User: A tryptophan, set among other aromatic rings on a helix, marks this site on a bacterial polymerase nucleotidyl transferase domain-containing protein.

The target is: MYRHHQKAIEAIAGKLGAREEVVGVIIGGSIAHGYASETSDVDIMIVLSDEAYQQAIKTGDLGYFETESTPYEGGYVDGKCVSVDYIRKVAESGSEPAKFAFKDAFAAYSKVDGLEELIRAASSYPLDKKEENIQKFYAQFETWKWYYYEG

The starting minibinder is: HFRGIVAMAYEMYFSFKELLKLYSPESVPENNRVGSKLFSLIAEHGVDEIEKNPELRKRFEELMDDLFDFIEEKLKEMLAEAQ

How do they meet?

Expert: The structures and outcomes here are all predicted, not measured. That tryptophan, target W144, touches M8, E11 and M12 of binder helix 1 and F68 of binder helix 4. Helix 4 follows the target's aromatic stripe, while helix 1 also reaches an acidic patch formed by target D41, D43 and D78.

User: What does A to L at binder position 82 do?

Expert: The candidate ranks level with the start, which remains the running best. Near the end of helix 4, alanine touches target K130 and E131, whereas leucine, though larger, meets only E131.

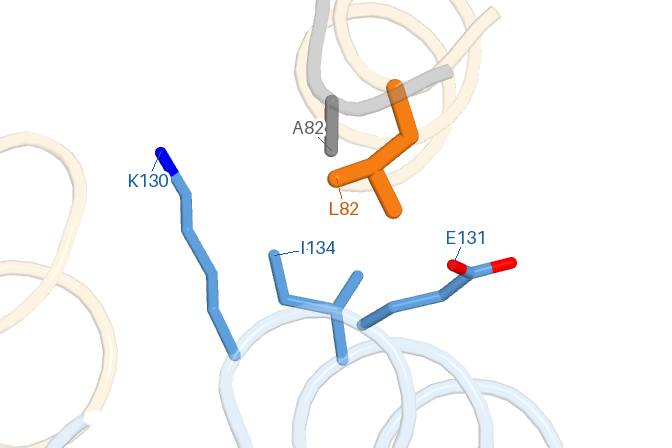
A82L beside target K130, E131 and I134, with the old side chain gray, the new one orange and target residues blue. Dashes in these pictures mark polar contacts in a single prediction; a bond that most other predictions lack is treated as absent in the text.

User: And S to A at position 36?

Expert: Predicted affinity is essentially unchanged, so serine stays. This helix 2 residue loses its contact with target F65 on becoming alanine, suggesting that the contact contributes little.

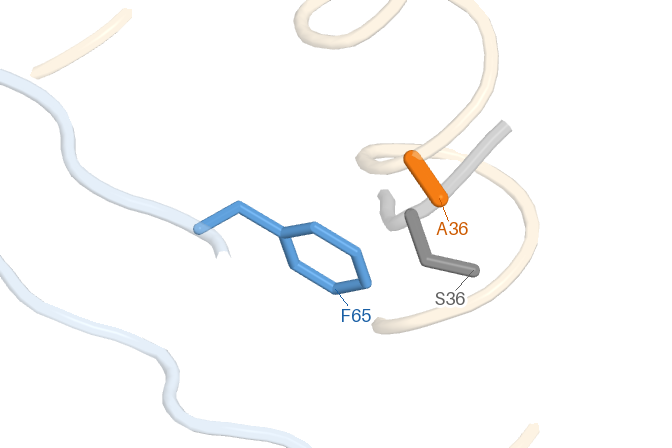
S36A beside target F65.

User: How about E to G at position 18 with N to D at position 32?

Expert: The calculation has no real preference, and neither mutation is kept. Glycine in helix 1 gives up glutamate's packing against target P97 and A101, while the loop aspartate loses asparagine's hydrogen bond to target Y76. Those interactions appear dispensable here.

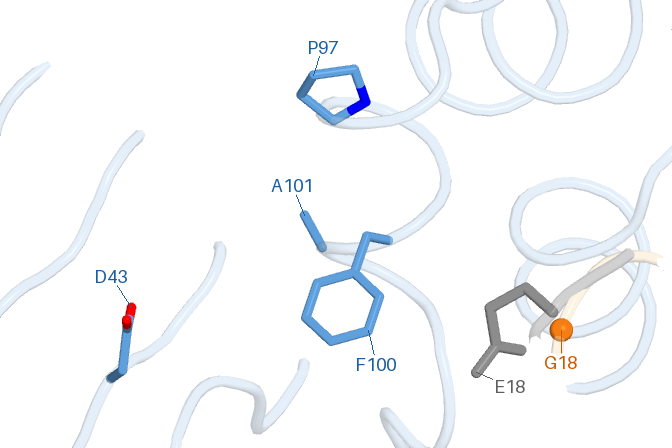
E18G with target D43, P97, F100 and A101.

User: What happens with G to S at position 4?

Expert: This candidate scores about even with the start and is set aside. Either residue, early in helix 1, only grazes target Y147, so the added hydroxyl finds no steady partner on the target.

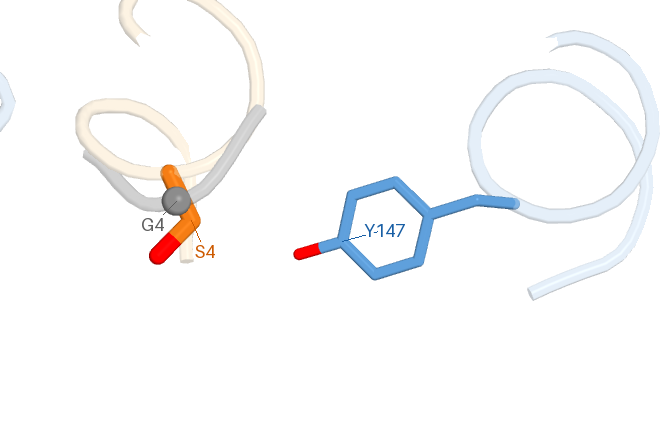
G4S next to target Y147.

User: What about A to T at position 7 and L to V at position 19?

Expert: By the model, binding is about as likely as before, and the start remains the running best. In helix 1, threonine only brushes target G60, where alanine rests closely. Valine keeps leucine's contact with target F137 and adds target P97. Binder E18 also gains a salt bridge to target K80, without evident net benefit.

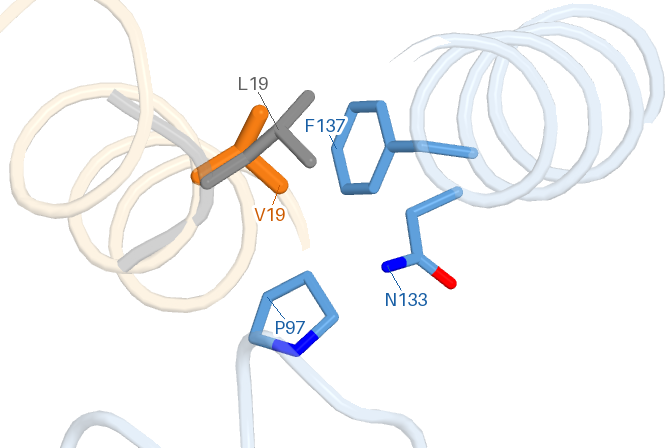
L19V among target P97, N133 and F137.

User: Suppose we combine Y to K at position 13, E to D at position 18 and K to S at position 21?

Expert: The candidate ranks higher and becomes the running best, carrying all three helix 1 mutations forward. Tyrosine's hydrogen bond and packing with target D78 give way to a lysine salt bridge. Binder D18 keeps target P97 but leaves A101, and binder S21 keeps target F100 but loses the salt bridge to D43. A positive charge at position 13 plausibly suits the acidic patch, though no single mutation can take the credit.

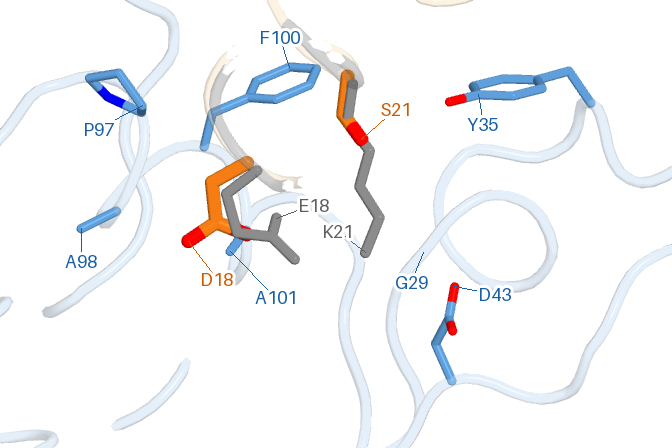
E18D and K21S with target D43, P97, F100 and A101.

User: From there, what about K to V at position 17, S to D at position 40 and F to Y at position 68?

Expert: Predicted affinity decreases sharply, and the mutations are dropped. Binder K17 in helix 1 forms salt bridges with target D41, D43 and D78, all lost with valine. In helix 2, aspartate loses serine's contact with target F65. In helix 4, tyrosine preserves phenylalanine's packing and adds a hydrogen bond to the backbone of target W144. Removing the lysine from clustered negative charges is the likeliest cause, although this candidate doesn't isolate it.

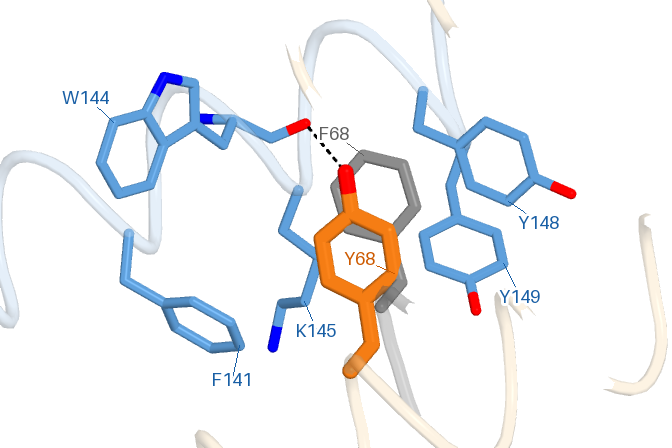
F68Y against target F141, W144, K145, Y148 and Y149.

User: How does L to Q at position 22 fare with I to V at position 71?

Expert: The pair is strongly disfavored by the calculation and is discarded. Binder L22 in helix 1 nestles against target P97, F100 and P126. Glutamine keeps target F100 and meets E96, but leaves both prolines. Valine in helix 4 still touches target F141, as isoleucine does. A polar amide probably suits the nonpolar proline rings poorly, though the smaller valine may contribute too.

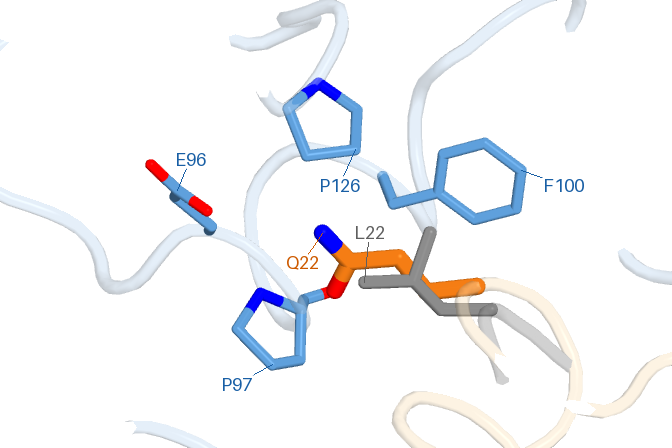
L22Q with target E96, P97, F100 and P126.

User: And L to K at position 22 alone?

Expert: That scores below the running best, so leucine stays. Lysine gains a salt bridge to target E96 and retains target F100, but again both proline contacts disappear. An added charge pair apparently cannot replace leucine's hydrophobic fit.

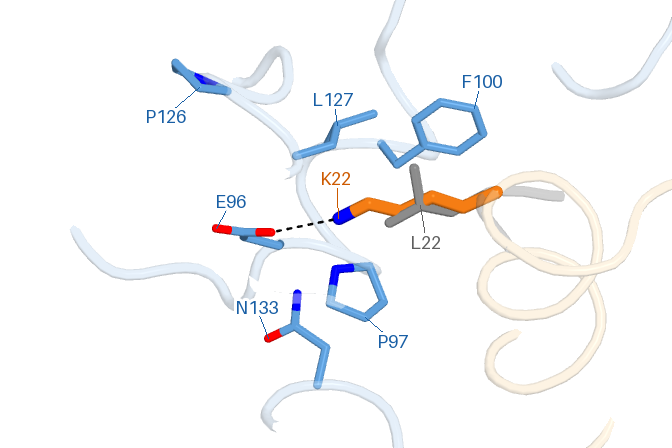
L22K near target E96, P97, F100 and P126.

User: What comes of D to S at position 18 and S to I at position 21?

Expert: This candidate is less likely to bind, by the model, and isn't kept. Binder S18 only skims target P97, which aspartate lies against, while binder I21 keeps target F100 and adds H33. The contacts don't readily explain the decline, particularly since the earlier candidate with glycine at position 18 holds level.

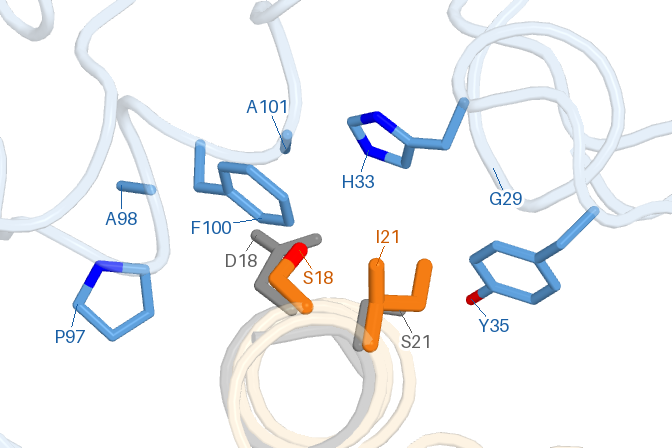
S21I and D18S with target H33, P97, F100 and A101.

User: Take Y to F at position 10, E to D at position 61 and A to L at position 82. What follows?

Expert: The ranking hardly moves, and the running best stands. Phenylalanine in helix 1 covers target L62 and G63 just as tyrosine does, so the hydroxyl seems unnecessary. In helix 4, aspartate turns a glancing contact with target Y148 into a hydrogen bond, and leucine reaches target K130 as well as E131, with no overall gain.

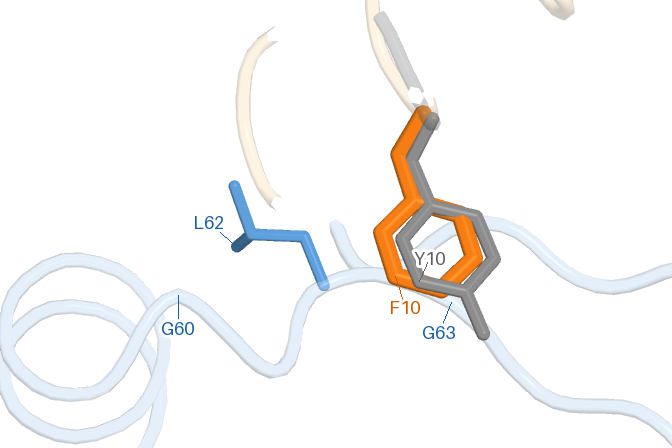
Y10F beside target G60, L62 and G63.

User: What about Y to R at position 10, K to Y at position 13 and L to M at position 22?

Expert: Together they rank lower, and none carries forward. Arginine keeps target G63 but loses L62. Tyrosine trades the salt bridge to target D78 for a hydrogen bond and packing. Methionine retains leucine's partners and adds target E96. The result fits a preference for lysine at position 13, but the other mutations could share responsibility.

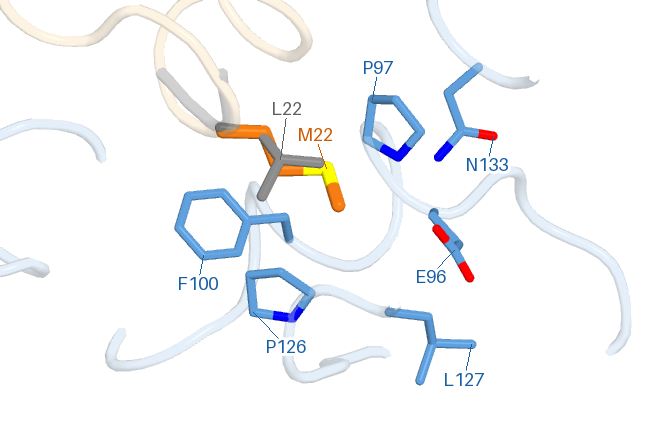
L22M among target E96, P97, F100 and P126.

User: What does I to F at position 71 do?

Expert: Predicted affinity holds roughly steady, so isoleucine remains. Both side chains lean on target F141 from helix 4, and an aromatic ring seems to offer nothing beyond the existing hydrophobic contact.

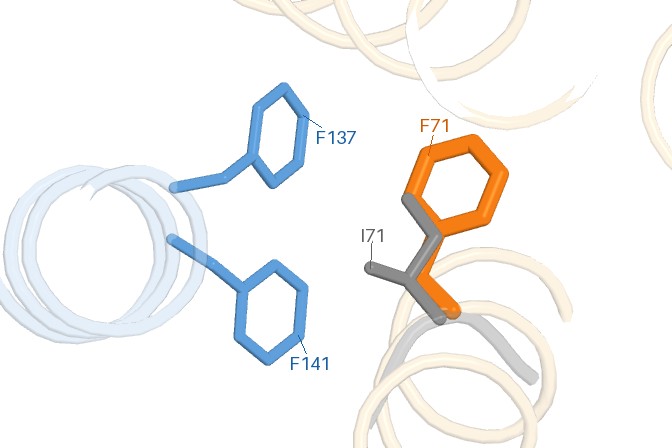
I71F beside target F137 and F141.

User: And L to I at position 75?

Expert: The calculation favors this candidate, making it the running best. Leucine in helix 4 touches target F137, Y138 and F141, while isoleucine exchanges F141 for I134. Binder L19 also gains target I134, and binder I71 gains target F137. This mutation acts alone and preserves size, so branching closer to the backbone probably lets the helices fit together better.

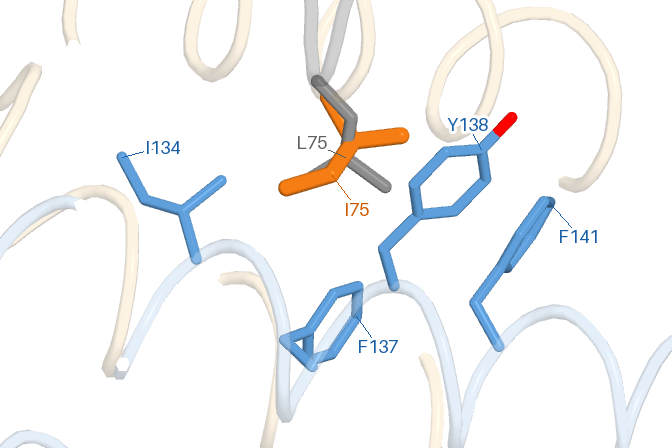
L75I with target I134, F137, Y138 and F141.

User: How about P to R at position 25 with K to R at position 74?

Expert: Predicted affinity increases, and both mutations join the running best. Binder R25 sits in a loop against target Y35, as proline does, and neither residue at position 74 in helix 4 holds a target contact. Elsewhere, binder R3 gains a salt bridge to target D61 and binder R33 hydrogen-bonds to the backbone of target T39, while binder N32 loses its hydrogen bond to target D41. Replacing a rigid proline may let the loop settle differently, but the mutated residues' own contacts don't explain the gain.

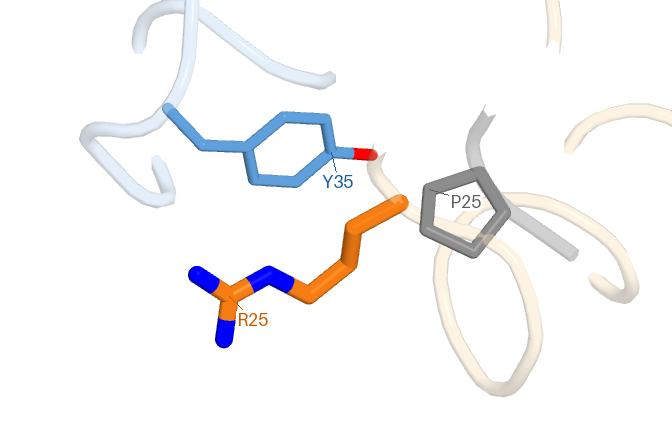
P25R next to target Y35.

User: What happens with M to I at position 12, E to L at position 30 and K to V at position 76?

Expert: The candidate scores far below the running best and is dropped. Isoleucine in helix 1 keeps methionine's partners, target F141 and W144, and loop position 30 has no steady target contact either way. Valine in helix 4 loses lysine's packing against target Y138. The binder also shifts on the target, losing its new links to target D61 and T39. A branched residue may fit the rings less readily than flexible methionine, or valine may be too short, but these effects can't be separated.

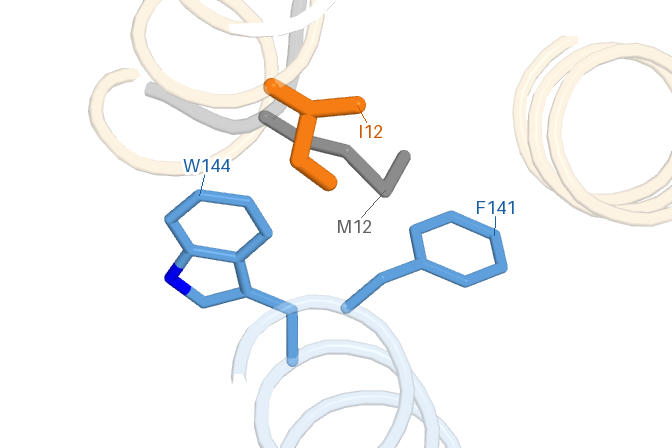
M12I against target F141 and W144.

User: Which design comes out best overall, and what does this target want?

Expert: The best combines Y to K at position 13, E to D at position 18, K to S at position 21, P to R at position 25, K to R at position 74 and L to I at position 75. It ranks far higher than the start, and its interface is predicted with confidence.

Its sequence is: HFRGIVAMAYEMKFSFKDLLSLYSRESVPENNRVGSKLFSLIAEHGVDEIEKNPELRKRFEELMDDLFDFIEERIKEMLAEAQ

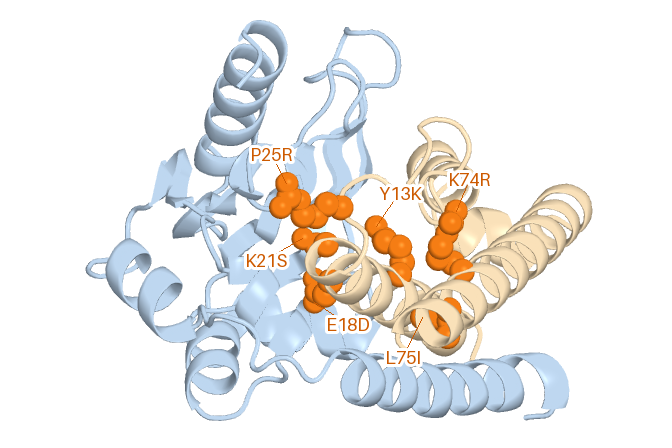
The whole final complex, with the target pale blue, the binder pale orange and side chains that differ from the start as orange spheres.

The predictions favor hydrophobic coverage of the target helix running through I134, F137, Y138, F141, W144 and Y148. Binder M8, M12, L19, F68, I71, I75 and L79 supply much of it, and shape matters, with isoleucine preferred over leucine at position 75. They also favor leucine at binder position 22, against target P97, F100 and P126, and designs with lysines at positions 13 and 17 facing the acidic patch, though the evidence for those lysines comes from combined mutations.

By the model, the changes to avoid are a charged or polar residue at position 22 and, less certainly, removing either lysine or pairing isoleucine at position 12 with valine at position 76. The mutations tried at binder positions 4, 36 and 82 make little predicted difference, and an extra hydrogen bond or salt bridge does not by itself lift a design's rank.